# Mutational analysis of a minibinder against a Streptomyces helicase-associated domain-containing protein

The target was a helicase-associated domain-containing protein from Streptomyces, possibly a single domain of it.

Target sequence: MSQFRRCWQAERGPRLFERGLAAARQCREREGSLEDVPRKRVETIVDDAGVEQTIKLGVWLTNQRSRRGTLTEERAAALNELGIRWL

Starting minibinder sequence: SEFRRMVNLVQKIAQEDEPVAIKFIERLIDILEKYPKRIEDVIKILEKNRKKHAKEDLNAKELEKLAEEIIKEIEKKLAQ

Backbone model:
Amino acid sequence: MSQFRRCWQAERGPRLFERGLAAARQCREREGSLEDVPRKRVETIVDDAGVEQTIKLGVWLTNQRSRRGTLTEERAAALNELGIRWL
Amino acid sequence: SEFRRMVNLVQKIAQEDEPVAIKFIERLIDILEKYPKRIEDVIKILEKNRKKHAKEDLNAKELEKLAEEIIKEIEKKLAQ
Repeated sequence: MSQFRRCWQAERGPRLFERGLAAARQCREREGSLEDVPRKRVETIVDDAGVEQTIKLGVWLTNQRSRRGTLTEERAAALNELGIRWL
Repeated sequence: SEFRRMVNLVQKIAQEDEPVAIKFIERLIDILEKYPKRIEDVIKILEKNRKKHAKEDLNAKELEKLAEEIIKEIEKKLAQ
């Protein structure tokens, strides 16, 4: 196994859903709903390391809607709890 | 580390779309197994593309196409 594959296994890199979800939660808490989030919306969150991350939230939400049929039950439930409009 | 920086760049290019980012990273690892000393060249190409496409709001299909184009650019550069 290459050094790059070992780094990838150790990195826990595929936490992108949780970062998108955190951005969506923060936006909903600020604005009261996710229904009016424009496609251009960028949300700034603070990650686990305390670093600010800019997330293209409008695009992220659109992509979750387009992938609705392939989301796990757990991920779909998390988005439903936040009030995503599936249209 | 250089690997973590590479991962962060892919995340930005993929606009936090997890399926695209994972596939892109795995393709880059395959390339780096062939060219293990070239990670900085890969990072340079990724940074150029991150800046070039920073203001584009791409859907998942467009992101997959962009990732493939960047992979081809990297393969071409490293084969020289």

All structures, and every gain, loss or absence of change described here, were computed rather than measured.

## 1. Q15F and D17F

The binder loop mutations Q15F and D17F were predicted to diminish binding greatly relative to the starting design. Originally, Q15 lay against target K56 and D17 formed a salt bridge with target R67. The mutant could not be placed reliably on the target. Phenylalanine cannot form an ion pair, so losing the bridge may have contributed, although the two mutations were not separated.

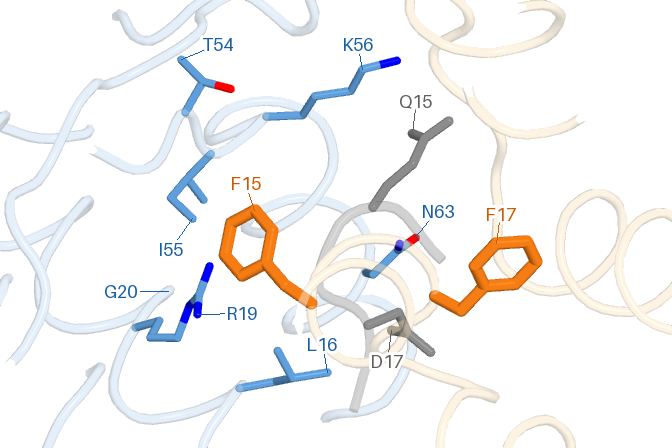
Q15F and D17F laid onto the earlier pose near target L16, R19, K56 and N63, with old side chains in gray, new ones in orange and target residues in blue. Only one of the repeated predictions is pictured each time, with dashes for its possible hydrogen bonds; some don't hold up in repeat predictions, and the text doesn't count them.

## 2. Q11K, I22L and P36V

With Q11K, I22L and P36V, predicted affinity was much lower than for the starting design. Binder Q11 had contacted target L16, I22 had rested on target W8, and P36 had only grazed target F4. No dependable pose emerged for the mutant. Altered branching beside the tryptophan or loss of a loop-stiffening proline could have mattered, but no single mutation could be blamed.

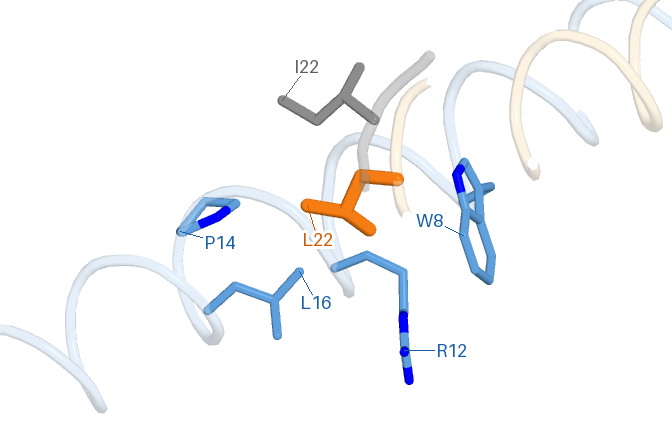
I22L with target W8, R12, P14 and L16.

## 3. V20A and A54S

V20A and A54S left predicted affinity essentially unchanged, and the starting design remained the running best. The smaller A20 gave up a marginal contact with target R67. In the binder loop, S54 only brushed target K56, to which A54 had made a backbone hydrogen bond. Other contacts shifted, with binder E16 moving from target I55 to W60, suggesting that the losses were minor or compensated.

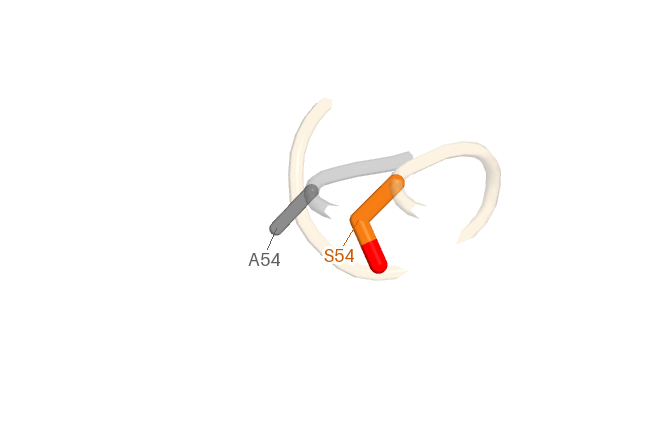
A54S, with no target residue close enough to be drawn.

## 4. E16K and E56D

Combining E16K with E56D lowered predicted affinity. Binder E16 had paired with target R19 and lain against I55, while the backbone of binder E56 had hydrogen-bonded to target K56. The new contacts were uncertain. Introducing a positive charge near the target's R19 and K56 was a plausible cause, though shortening the acid at binder position 56 may also have counted.

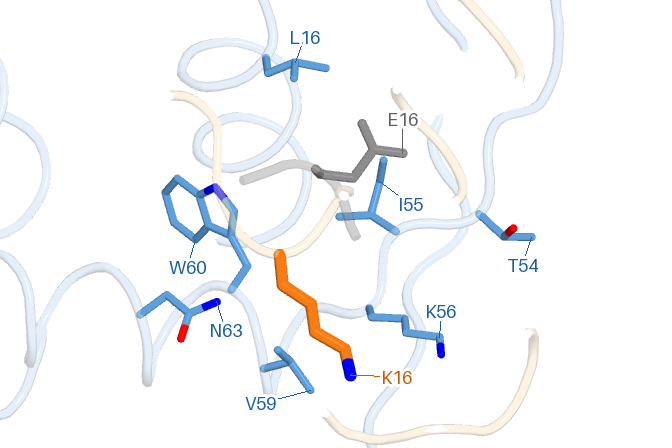
E16K laid onto the earlier pose, with target I55, K56, V59, W60 and N63.

## 5. E18Q, A21R and L32W

The design carrying E18Q, A21R and L32W, all in the binder's second helix, had far lower predicted affinity. E18 had contacted target L16 and formed a salt bridge with R75, A21 had lightly touched target L16, and L32 had met target F4. The mutant's binding mode was unresolved. Removing an acid, adding a base and enlarging a packed side chain were each possible liabilities.

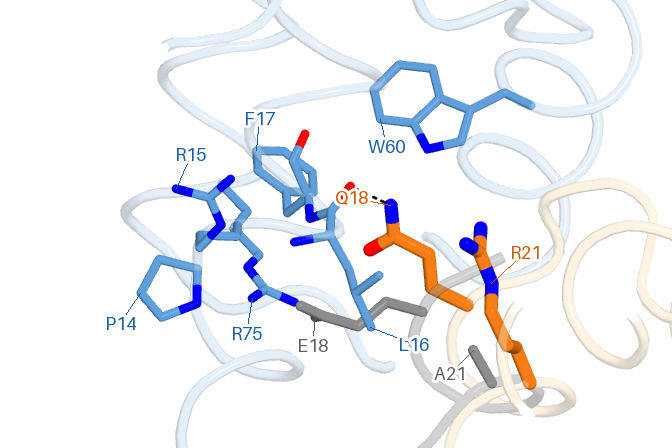
E18Q and A21R with target P14, L16, F17, W60 and R75.

## 6. E16K, I29Q and E56R

Together, E16K, I29Q and E56R were predicted to diminish binding sharply. In the running best, binder I29 nestled among target F4, R5 and W8, E16 paired with target R19, and E56 bonded through its backbone to target K56. No reliable complex was obtained. Polar glutamine probably suited the aromatic patch poorly, and both charge reversals may have been unfavorable near basic target residues.

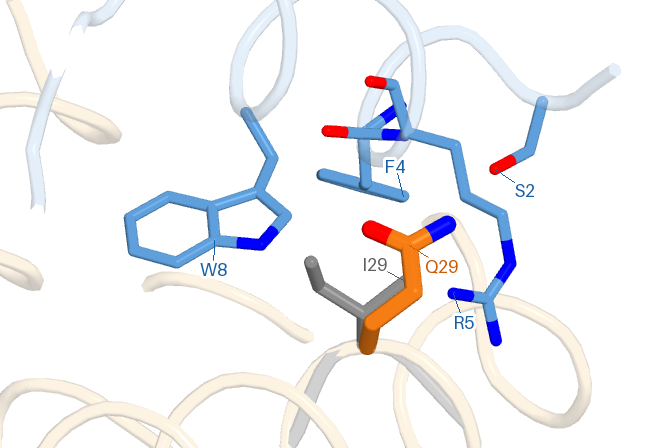
I29Q laid onto the earlier pose, with target S2, F4, R5 and W8.

## 7. E16F and D17E

Predicted affinity was lower with the adjacent loop mutations E16F and D17E. The original acids had formed salt bridges with target R19 and R67, respectively, but their replacements could not be positioned with confidence. E16F exchanged a charge for a bulky ring, whereas D17E kept the charge and extended its reach. Either might have disturbed the fit of the loop.

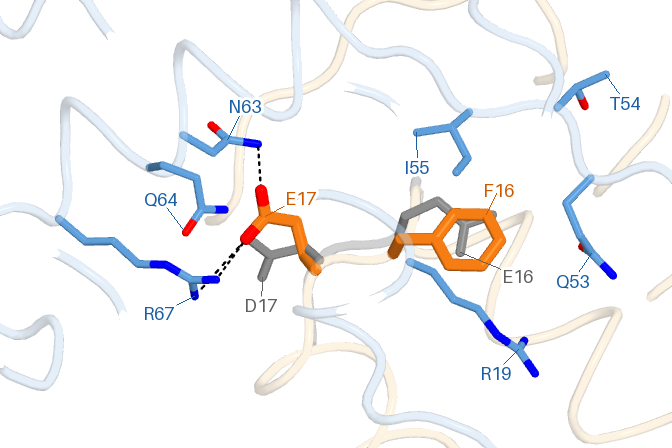
E16F and D17E with target R19, I55, N63 and R67.

## 8. F3D and E26R

F3D and E26R were predicted to diminish binding. F3, in the binder's first helix, had lain against target F4, C7 and W8, whereas E26 had only skimmed target R5 and W8. Although the mutant's pose was uncertain, a small charged aspartate seemed a poor substitute on this hydrophobic surface. The new arginine might also have been repelled by target R5.

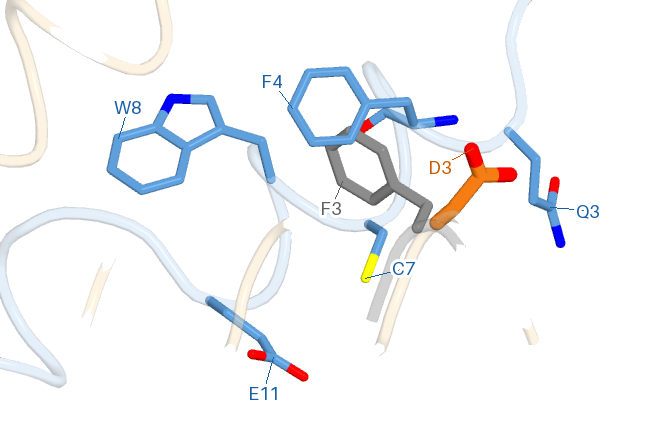
F3D with target F4, C7, W8 and E11.

## 9. I29M and E56N

Introducing I29M and E56N gave lower predicted affinity than the starting design, still the running best. Binder I29 had contacted target F4, R5 and W8, and the E56 backbone had bonded to target K56. Whether these contacts survived could not be established. Methionine is hydrophobic but more flexible than isoleucine, so shape may have mattered, as may the charge removed by E56N.

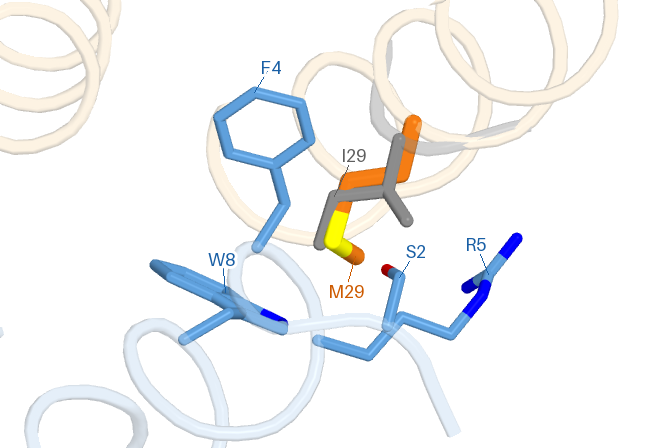
I29M with target S2, F4, R5 and W8.

## 10. P19E, A54E and L58F

P19E, A54E and L58F were predicted to boost binding, and all three were carried into the new running best. Near the start of the binder's second helix, E19 kept the proline's contact with target R67 and added a salt bridge to it. Neither E54 nor F58 touched the target consistently, whereas A54 had made a backbone hydrogen bond to target K56 and L58 had grazed target R39, V59 and N63.

Binder E16 exchanged its salt bridge with target R19 for contact with target K56 and a backbone hydrogen bond to N63. Binder K12 no longer sat near the like charge of target R19, though it also lost a hydrogen bond to target Q53, and binder E26 settled against target W8. The added ion pair offered the most direct explanation, but P19E was not tested alone.

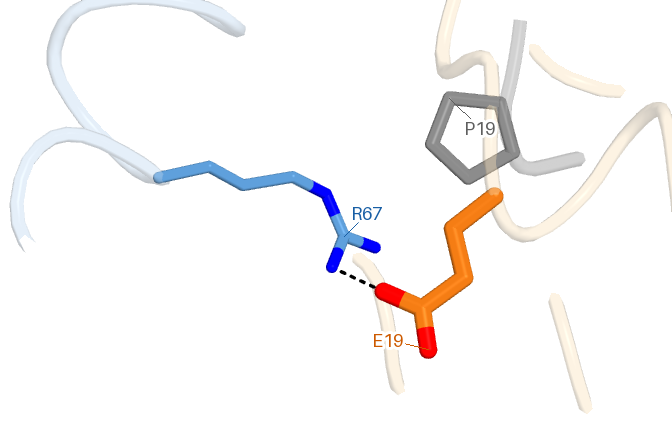
P19E with target R67.

## 11. I29W and L32F

Adding I29W and L32F to the running best made predicted affinity much lower. Both original side chains had contacted target F4, and I29 had also reached target R5 and W8. The mutant yielded no trustworthy pose. The larger rings may have overcrowded a surface that the aliphatic residues already fitted, despite the aromatic character of their partners.

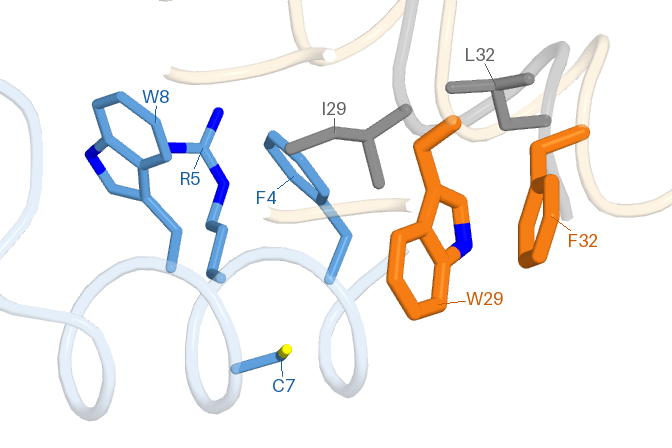
I29W and L32F with target F4, R5, C7 and W8.

## 12. I29E and E33W

The pair I29E and E33W was predicted to diminish binding severely. Binder I29 had sat against target F4, R5 and W8, while E33 had hydrogen-bonded to target S2 and paired with R5. The new arrangement was undetermined. Placing a charge against the aromatic residues while removing one from the polar edge probably mismatched both sites.

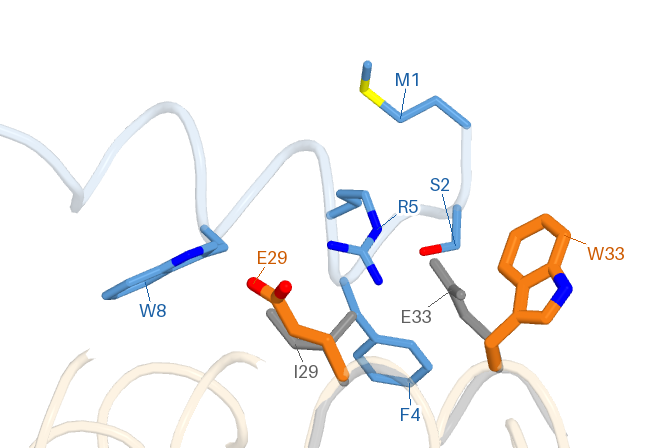
I29E and E33W laid onto the earlier pose, with target S2, F4, R5 and W8.

## 13. F3Y, D17S and V20I

For F3Y, D17S and V20I, predicted affinity was far lower. Binder F3 had covered target F4, C7 and W8, while D17 had paired with target R67 and V20 had made glancing contact with it. With no reliable model of the mutant complex, the lost ion pair and an added hydroxyl on the hydrophobic patch were only candidate explanations.

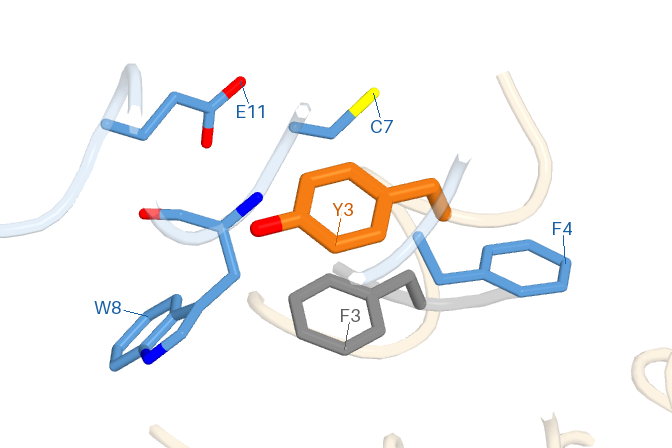
F3Y with target F4, C7, W8 and E11.

## 14. E16K and E19Q

E16K with E19Q produced a large drop in predicted affinity. In the running best, binder E16 contacted target K56 and W60, hydrogen-bonded to the K56 backbone, and bonded through its own backbone to target N63. Binder E19 paired with target R67. The mutant could not be placed confidently, but reversing one charge and neutralizing another likely reduced complementarity to this basic surface.

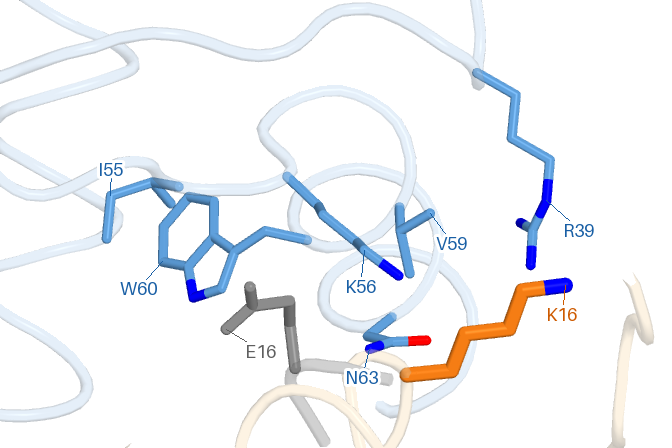
E16K laid onto the earlier pose, with target R39, K56, W60 and N63.

## 15. E18D and V20F

The second-helix mutations E18D and V20F lowered predicted affinity. Binder D18 still contacted target L16, but it hydrogen-bonded to target W60 in place of the glutamate's salt bridge with R75. F20, like the valine before it, hardly engaged target R67. These contacts suggested that aspartate was too short to reach target R75, although an effect of V20F was not excluded.

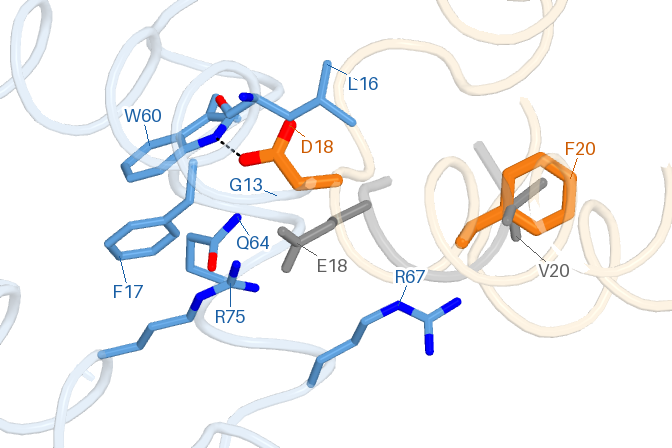
E18D and V20F with target L16, W60, R67 and R75.

## 16. Q11K and D57F

With Q11K and D57F, predicted affinity was much higher, and this design became the running best. In the preceding model, binder D57 had formed a salt bridge with target R39. F57 instead made a backbone hydrogen bond to R39 and lay across target K40, V42 and K56, where a valine and the hydrocarbon portions of two lysines could accommodate a ring. Binder K11 kept the glutamine's contact with target L16 but lost its hydrogen bond to R19.

Among other shifts, a backbone hydrogen bond to target N63 was gained by binder A60 and lost by E16. The new phenylalanine packing was the likeliest source of the gain, although it was not isolated. Q11K had also appeared in design 2, so the loss there may have reflected the accompanying mutations or the different background.

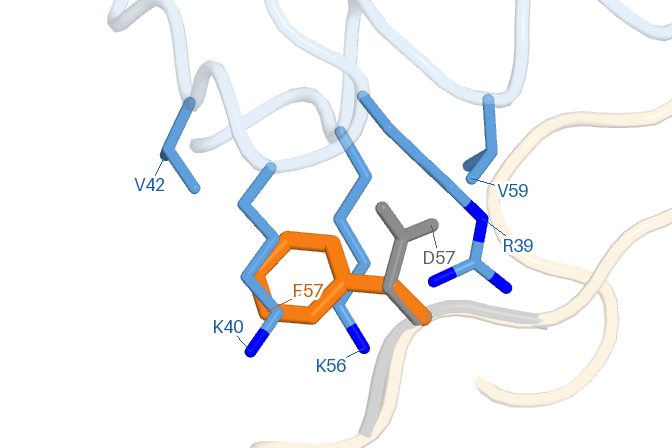
D57F, with the old binder laid onto the new pose, beside target R39, K40, V42, K56 and V59.

## 17. F3Y, I25K and F57Q

The combination of F3Y, I25K and F57Q was predicted to diminish binding greatly. Binder F3 had contacted target F4, C7 and W8, I25 had leaned on target W8, and F57 had covered target K40, V42 and K56. The resulting pose was unreliable. Each mutation added polarity at a hydrophobic contact, which may have weakened two separate patches at once.

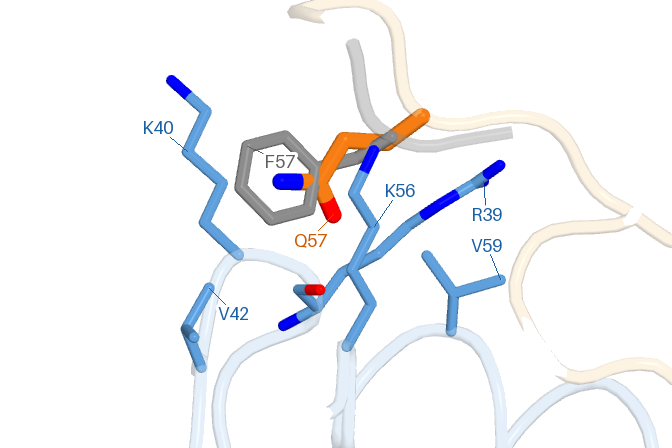
F57Q with target R39, K40, V42, K56 and V59.

## 18. D30N and R50Y

D30N and R50Y were predicted to boost binding greatly, and both entered the running best. In the binder's second helix, N30 replaced the aspartate's salt bridge to target R5 with a hydrogen bond. Position 50, in the third helix, had no persistent target contact as either arginine or tyrosine.

Elsewhere, binder K11 gained contact with target P14 and a hydrogen bond to its backbone, and binder Q15 bonded to the backbone of target K56. Binder K12 lost hydrogen bonds to target Q53 and T54, and binder E16 left target L16. These exchanges did not clearly explain so large a gain; an indirect effect on the binder's fold or orientation was possible.

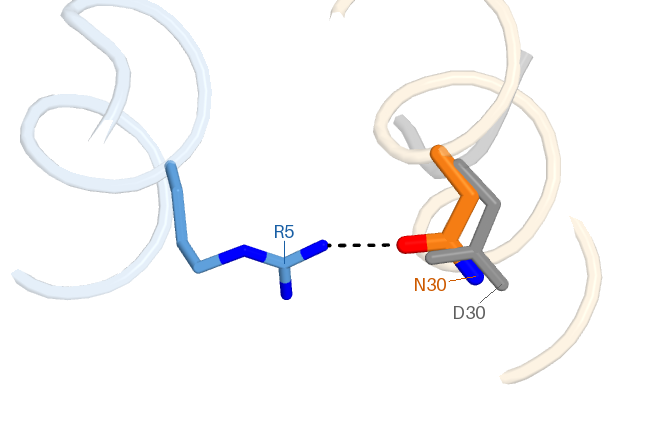
D30N with target R5.

## 19. V7I and F57S

Predicted affinity was lower after V7I and F57S. Binder I7 rested on target W8 as valine had. S57 kept only the contact with target V59, losing those with K40, V42 and K56 and the backbone hydrogen bond to R39. Binder E54 also lost its backbone hydrogen bond to target K56. This pattern pointed to removal of the ring as the main cause, without ruling out V7I.

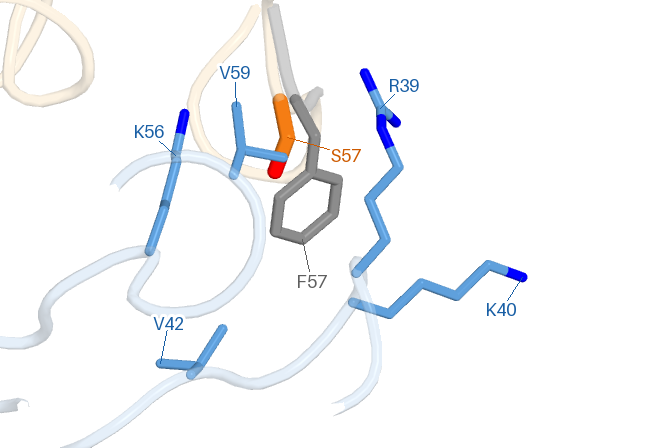
F57S with target R39, K40, V42, K56 and V59.

## Overall best design and predicted preferences of the target

Design 18 was the best overall, with far higher predicted affinity than the start. It carried Q11K, P19E, D30N, R50Y, A54E, D57F and L58F, and its interface was modelled with confidence.

Final minibinder sequence: SEFRRMVNLVKKIAQEDEEVAIKFIERLINILEKYPKRIEDVIKILEKNYKKHEKEFFNAKELEKLAEEIIKEIEKKLAQ

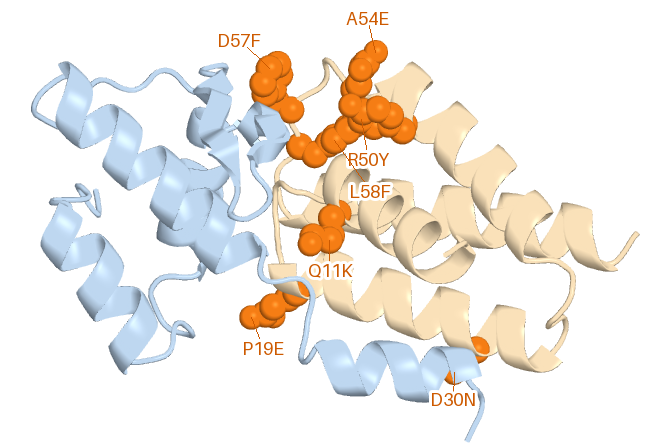
The whole final complex, with the target in pale blue, the binder in pale orange and side chains that differ from the start as orange spheres.

The predictions favored closely fitting hydrophobic side chains around target F4 and W8, supplied by binder F3, V7, I25, I29, L32 and I39. Every design that replaced F3, I25, I29 or L32 had lower predicted affinity, whether the substitute was polar, charged, larger or more flexible. Polar residues bordered this patch, with binder R4 meeting target E11, and binder N30 and E33 meeting target R5.

Toward the basic target residues K56, R67 and R75, the predictions favored acids at binder positions 16 to 19. In the final model, E16 paired with target K56, D17 and E19 with target R67, and E18 with target R75, apparently helped by the length of glutamate. Nearby, binder K11 and I22 lay against target P14.

At binder position 57, phenylalanine was favored over aspartate, glutamine or serine for the surface formed by target K40, V42, K56 and V59. The surrounding binder loop contributed backbone hydrogen bonds, from E54 and E56 to target K56 and from F58 to target N63.

Because mutations were always tested in groups, these preferences remained inferences. Overall, the predictions favored preserving both hydrophobic patches and the acidic stretch, and disfavored lysine at binder position 16, added bulk at 29 and 32, and polar replacements at 3, 25, 29 and 57.